Side-chain edits at the interface between a nanobody and a UspA domain

The binder, a nanobody, covers one face of a helix, a neighbouring β-strand and part of a second helix on a UspA domain-containing protein from an unclassified Escherichia.

Target sequence: MYRNIVIPVNVFSRDDREQAFLHAQFFANVSSGHVHLLGFIPEYLRVLERGYISDMHRFKEGLRGQAVCRLAHIAEQLVLPEGFIHTYVHFGTLPEGIKELAEQQLADVIVLGATQELGFIDMLRQFSVPLLVI

Starting binder: QVQLVESGGGLVQAGGSLRLSCAASGSISSIYAMGWYRQAPGKQRELVAVITRGGIPDYADSVEGRSTISSDNAKNTVYLQLSSLKPEDTAVYYCNALLELPSGLYSFERYWGQGTQVTVSS

Folding the sequences together gives this model.
Amino acid sequence: MYRNIVIPVNVFSRDDREQAFLHAQFFANVSSGHVHLLGFIPEYLRVLERGYISDMHRFKEGLRGQAVCRLAHIAEQLVLPEGFIHTYVHFGTLPEGIKELAEQQLADVIVLGATQELGFIDMLRQFSVPLLVI
Amino acid sequence: QVQLVESGGGLVQAGGSLRLSCAASGSISSIYAMGWYRQAPGKQRELVAVITRGGIPDYADSVEGRSTISSDNAKNTVYLQLSSLKPEDTAVYYCNALLELPSGLYSFERYWGQGTQVTVSS
């Protein structure tokens, strides 16, 4: 049933994600499913890029590198068989990244942390994939 | 597929220094970042330091100010300089590489070395 689970991850946050990870790995284990971690950069850091056009490319490369490396470390917290944990980094808006990954991987569910900002409620209504807020 | 070979581990007295090396071979063109993790007996493996091919480092708090990661991209080798070593730094140190996969999103695969023992005596 839950063969492909998407979890968005703010890679610069120290928010507790333990409960979301515990539930996701339980669902993946009982379904022989895959967990897809979608790392994203918080909007306030993305907005800072606009002020320095000549340095924009180097600044973006620094953030991307940090995001990639931090997500790889965060993925160590999941306990699943080898080949069942996948990491992706998205540098556009969070809704765009979630939609693109969910469509690409045929996601069955998207797991969101209960402490995340939910100011994207209208975006949630446009998803064709079930949302689980933990 | 990549192969990672660590070297430079050993026995050192507290307050001393070591330099660890990790050479990558195989399908090295896809390597996005390389780094170091460590695992002490009875503990979970933890990040020590990582560096991207573009030279962007990141460090764990536990080694802040006592470690420096650097790379020689021509040799596909990364180095971890550890200084002011303490007995609690005793662990197996593992090299790690992140390889970028082709996709519409930035996706990555991790590879691990065999580990090298670092022992810090008091």

Numbering is sequential along each chain rather than by an antibody scheme. The binder's CDR1, CDR2 and framework meet the target helix between Gly62 and Glu76, while CDR3 touches both helices and pairs with the strand at Thr87 and Val89. All structures and outcomes here come from computation, and none from experiment. Each mutant is built on, and compared with, the best design so far, called the reference.

(1) With p.Asp58Trp in CDR2, predicted binding goes down. Asp58 forms a salt bridge with target Arg70, whereas the mutant cannot be placed confidently on the target. Losing the charge, adding a bulky ring, or both may be responsible.

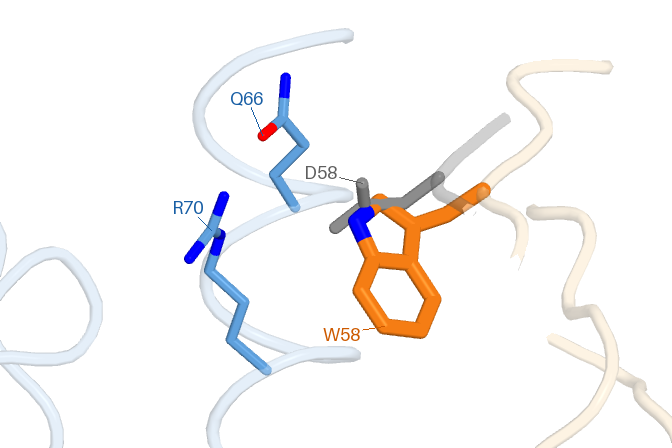
The p.Asp58Trp edit, with the old side chain in gray, the new in orange, and target Gln66 and Arg70 in blue. In every panel, a dashed line is a polar contact in that particular model; the text goes by what most predictions agree on, which may be fewer bonds.

(2) The CDR3 edit p.Leu105His probably gives looser binding than the reference in the model. Leu105 rests against target Tyr88, Glu100 and Leu101, between strand and second helix. No reliable arrangement emerges with histidine, which may be too polar for this site.

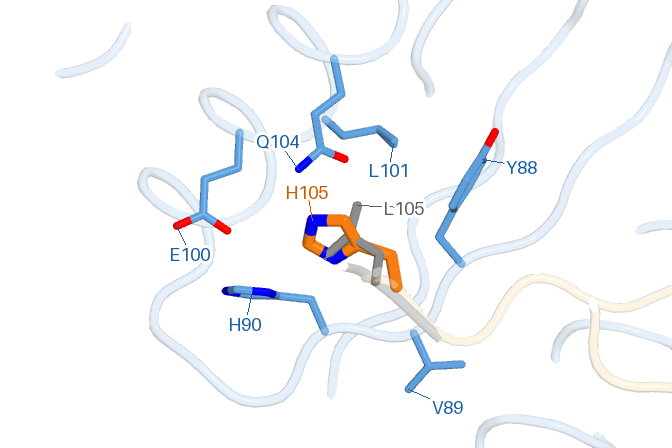
The p.Leu105His edit beside target Tyr88, Glu100 and Leu101.

(3) If p.Phe108Thr is introduced into CDR3, binding is expected to weaken. Phe108 contacts target Val68 and shares a backbone hydrogen bond with Thr87. The mutant's placement is uncertain, but threonine plausibly offers too little nonpolar surface to replace the ring.

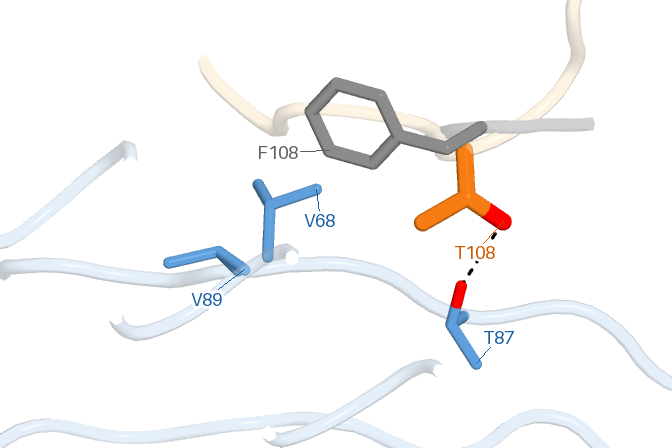
The p.Phe108Thr edit with target Val68, Thr87 and Val89.

(4) The mutant combining p.Tyr32Glu and p.Leu98Val, set against the reference, is a weaker predicted binder. Tyr32 in CDR1 covers target Gly65 and Val68, and Leu98 in CDR3 covers Val68, Cys69 and Ala72. Both edits may leave this nonpolar helix face less well covered, but the new contacts are unresolved and neither edit can be blamed alone.

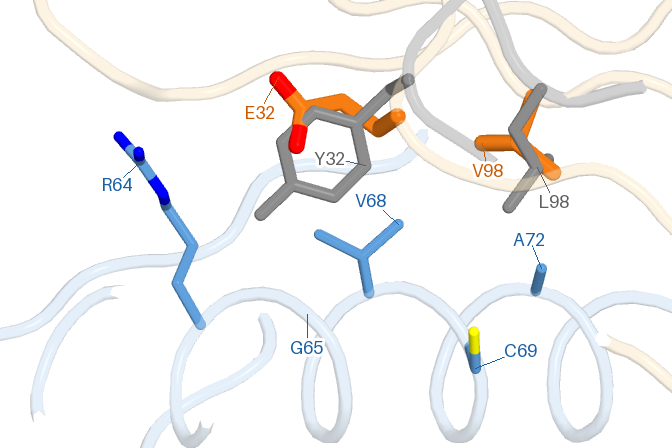
The p.Tyr32Glu and p.Leu98Val edits near target Gly65, Val68, Cys69 and Ala72.

(5) With p.Tyr32Phe, the design likely ranks below the reference in predicted binding. The ring lying over target Gly65 and Val68 loses only its hydroxyl, yet no dependable complex results. The original contacts do not explain this sensitivity.

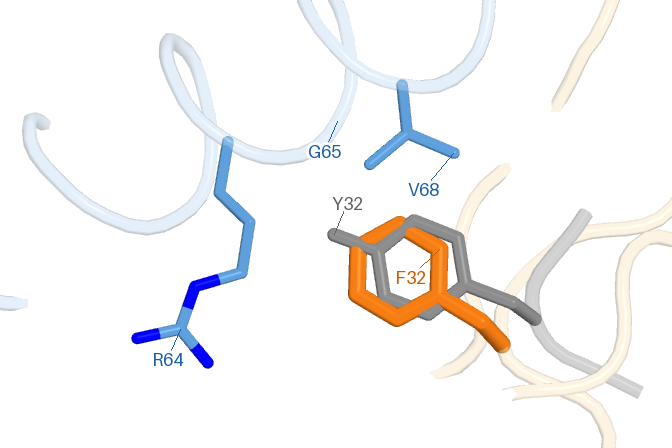
The p.Tyr32Phe edit beside target Arg64, Gly65 and Val68.

(6) For p.Ser107Val in CDR3, computed binding is weaker than that of the reference. Ser107 lies against target Tyr88, between the two binder residues that pair with the strand. A β-branched side chain may fit poorly here, although the mutant's structure is too uncertain to show it.

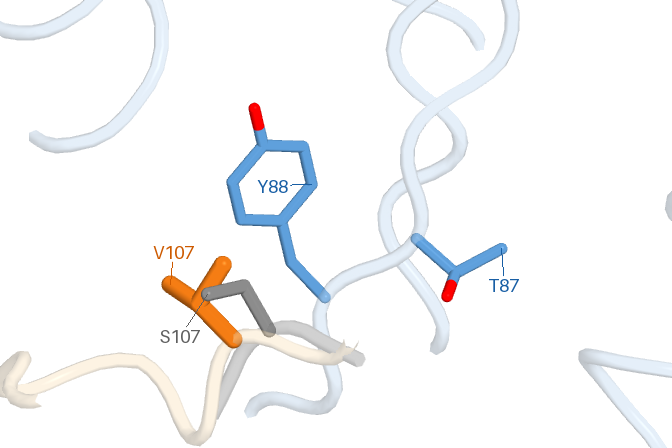
The p.Ser107Val edit with target Thr87 and Tyr88.

(7) When p.Ser103Tyr and p.Phe108Leu are made together in CDR3, predicted binding falls. Ser103 only grazes target Gln104, whereas Phe108 engages Val68 and Thr87. Loss of the phenyl ring would fit mutant 3, but the edits are not separated and their new contacts cannot be assigned.

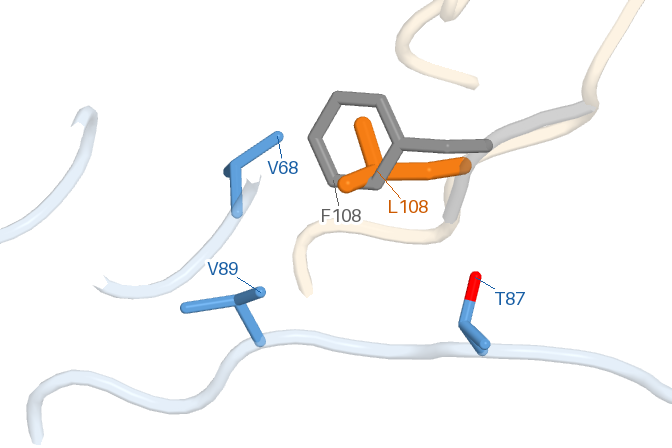
The p.Phe108Leu edit near target Val68, Thr87 and Val89.

(8) The CDR3 edit p.Tyr106Phe probably gives tighter modelled binding than the reference. Like tyrosine, Phe106 touches target Phe91 and bonds to the Val89 backbone, but it also packs against Val68 and Val89. Removing the hydroxyl seems to let the ring settle into this hydrophobic patch, outweighing a lost hydrogen bond from binder Arg110 to the target Ala72 backbone. The edit is carried forward.

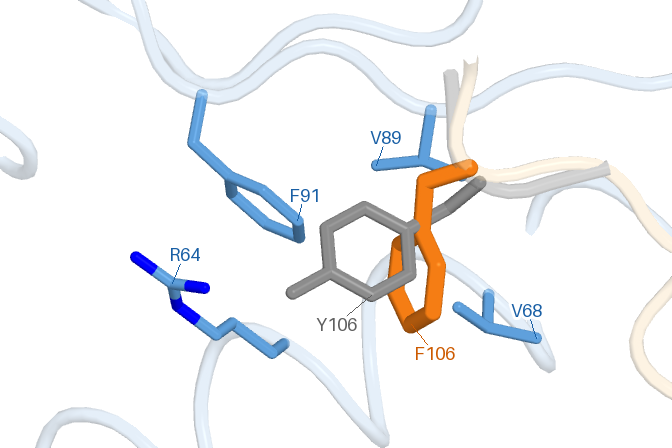
The p.Tyr106Phe edit among target Arg64, Val68, Val89 and Phe91.

(9) If p.Ser107Arg is introduced, binding is predicted to stay about the same. Arg107 keeps the contact with target Tyr88 and adds a hydrogen bond to His86, while binder Ser103, Leu105 and Phe108 gain target Gln104, His90 and Leu71, respectively. However, binder Leu47 leaves target His73, and Asp58 loses its salt bridge to target Arg70. These changes may cancel, and the reference stands.

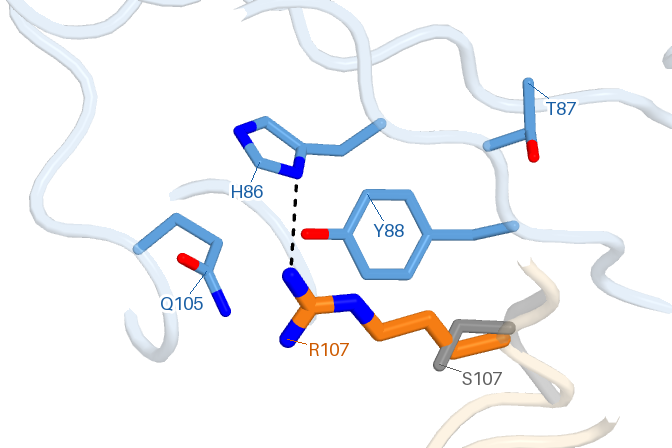
The p.Ser107Arg edit beside target His86, Thr87 and Tyr88.

(10) The p.Leu105Glu mutant, compared with the reference, is predicted to be a far weaker binder. Leucine here contacts target Tyr88, Glu100, Leu101 and Gln104, while glutamate yields no trustworthy placement. As with histidine, lost hydrophobic packing is a likely cause, perhaps compounded by repulsion from target Glu100.

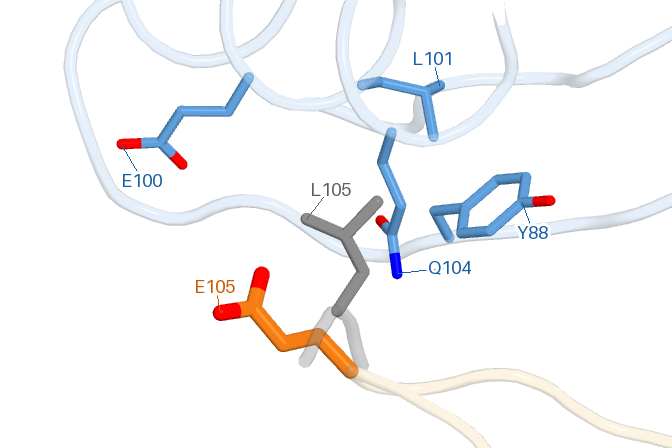
The p.Leu105Glu edit with target Tyr88, Glu100, Leu101 and Gln104.

(11) With p.Phe108Ile, the design ranks far below the reference in expected binding. Phenylalanine's contacts with target Val68 and Thr87 give way to an ill-defined complex. Because isoleucine is also hydrophobic, the ring's size or flat shape appears to matter.

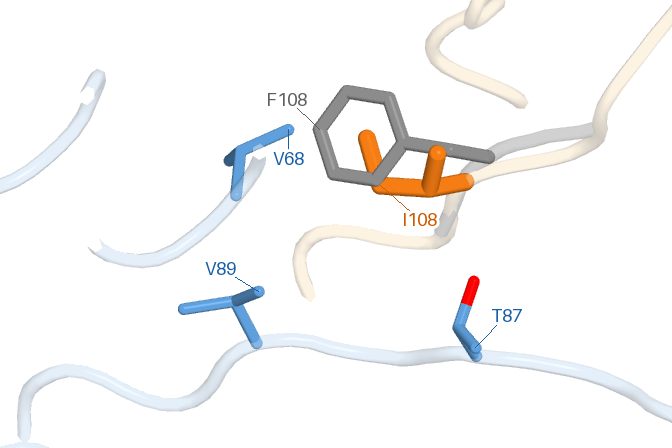
The p.Phe108Ile edit beside target Val68, Thr87 and Val89.

(12) For p.Gly104Lys in CDR3, predicted binding is far stronger than that of the reference. Glycine scarcely reaches target Glu100 and Gln104, whereas lysine lies against Glu100. Opposite charges may help, although no salt bridge is modelled. Binder Ser103 gains a hydrogen bond to target Gln104, and Leu105 and Phe108 gain packing with target His90 and Leu71, this time without the losses of mutant 9. Lys104 joins Phe106 in the reference.

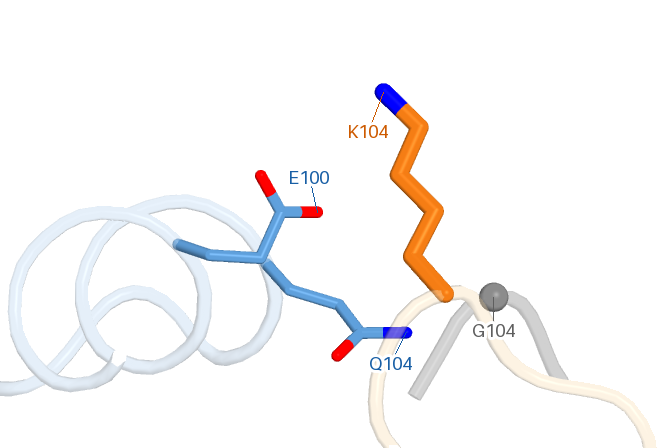
The p.Gly104Lys edit near target Glu100 and Gln104.

(13) When p.Tyr32Arg and p.Lys104Ile are combined, computed binding drops sharply. The edits remove both the ring over target Gly65 and Val68 and the positive charge beside target Glu100. Either loss could matter, and the mutant has no well-defined position from which to judge.

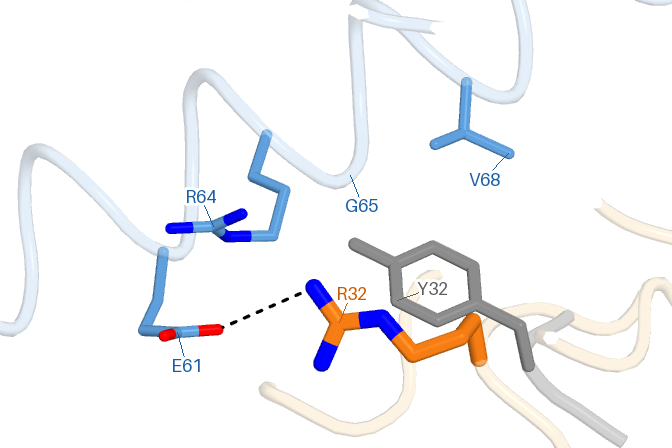
The p.Tyr32Arg edit with target Glu61, Arg64, Gly65 and Val68.

(14) Together, p.Ser107Val and p.Phe108Tyr probably loosen modelled binding relative to the reference. Val107 still touches target Tyr88. Tyr108 retains target Val68 and the hydrogen bonds to Thr87, but exchanges packing against Leu71, Ala72 and Thr87 for a Val89 contact and a hydrogen bond to Arg64. Target Arg64 also gains a salt bridge with binder Glu100 and a contact with Phe106, which leaves Val68. The new polar bonds may not repay the lost packing, although Val107, unfavourable alone earlier, could also be responsible.

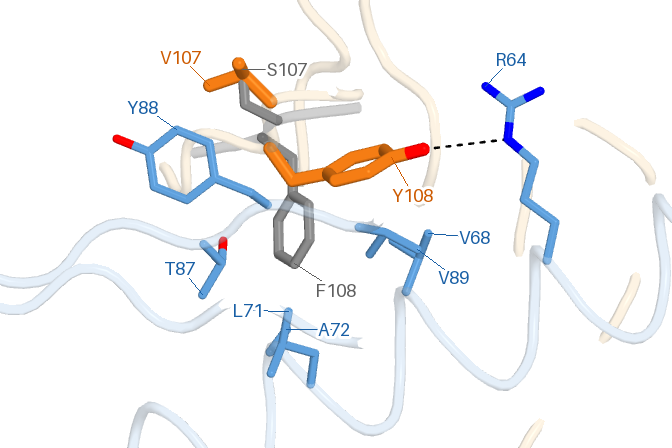
The p.Phe108Tyr and p.Ser107Val edits among target Arg64, Val68, Leu71, Thr87 and Tyr88.

(15) If p.Ile56Val in CDR2 and p.Glu109Arg in CDR3 are introduced, binding is expected to weaken greatly. Val56 keeps isoleucine's contact with target Gly62 and adds Glu61. Glu109 has no steady target partner, and Arg109 merely brushes target Glu82. Binder Asp58 gains target Gln66, while Leu47 loses target His73. These modest shifts do not explain so large a decline.

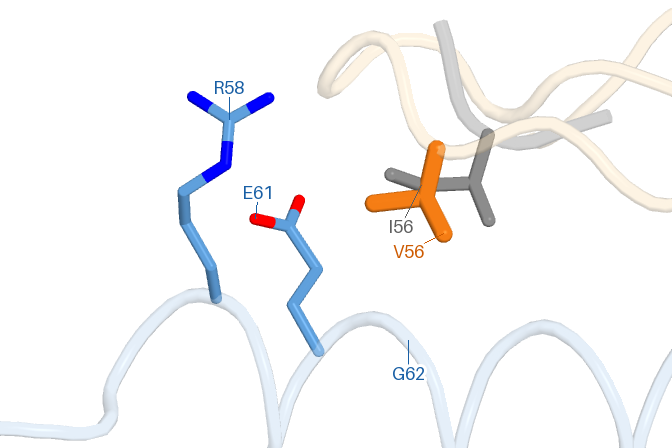
The p.Ile56Val edit near target Arg58, Glu61 and Gly62.

(16) The mutant carrying p.Val50Tyr and p.Ser107Arg, set against the reference, is a stronger predicted binder. In CDR2, Tyr50 extends valine's contact with target Cys69 to Ala72. Arg107 again keeps target Tyr88 and hydrogen-bonds to His86, and binder Asp58 gains target Gln66. Fuller coverage of the helix may help, but Tyr50 is untested alone and Arg107 is neutral only on an earlier reference, so the gain belongs to the pair. Both edits are kept.

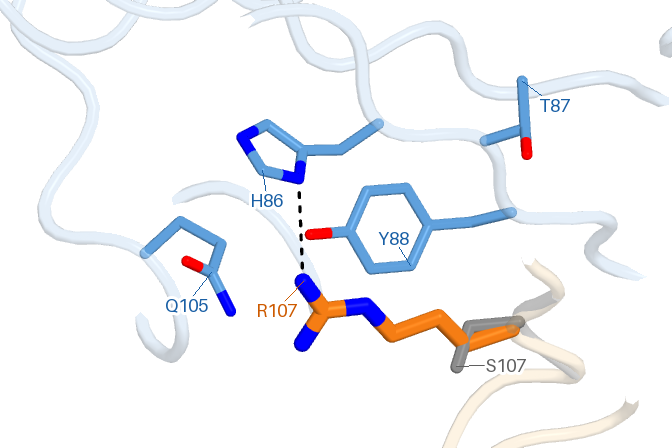
The p.Ser107Arg edit with target His86, Tyr88 and Gln105.

The best design carries p.Val50Tyr, p.Gly104Lys, p.Tyr106Phe and p.Ser107Arg. Its interface is confidently modelled, and its predicted binding is far better than that of the starting binder.

Final binder: QVQLVESGGGLVQAGGSLRLSCAASGSISSIYAMGWYRQAPGKQRELVAYITRGGIPDYADSVEGRSTISSDNAKNTVYLQLSSLKPEDTAVYYCNALLELPSKLFRFERYWGQGTQVTVSS

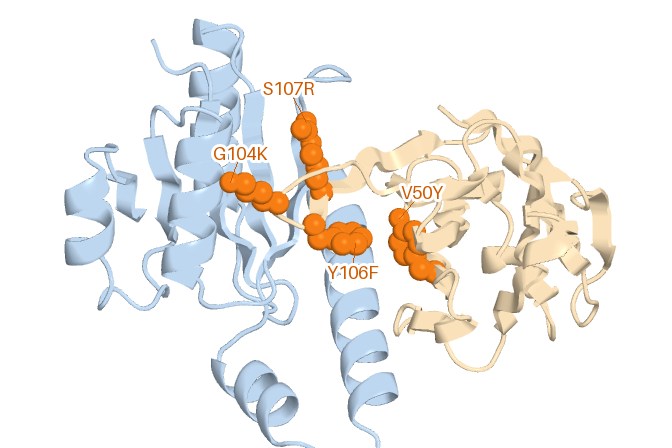
The final complex, with the target in pale blue, the binder in pale orange and side chains that differ from the start as orange spheres.

Against this target, the predictions favour a CDR3 that pairs its backbone with target Thr87 and Val89 and fills the adjoining hydrophobic surface. Among the residues tried, phenylalanine is preferred at binder positions 106 and 108, and leucine at 105. Lysine at 104 suits the neighbourhood of target Glu100, and arginine at 107 is favoured together with tyrosine at 50. Along the main helix, the preferred design keeps binder Tyr32 and Leu98 over small or nonpolar residues, and Asp58 opposite target Arg70.

The predictions disfavour histidine or glutamate at binder position 105, smaller non-aromatic side chains at 108, valine at 107, tryptophan at 58, removal of the Tyr32 hydroxyl, and the pairing of Val56 with Arg109. They also suggest that extra hydrogen bonds bring little benefit when existing packing or a salt bridge is lost in exchange.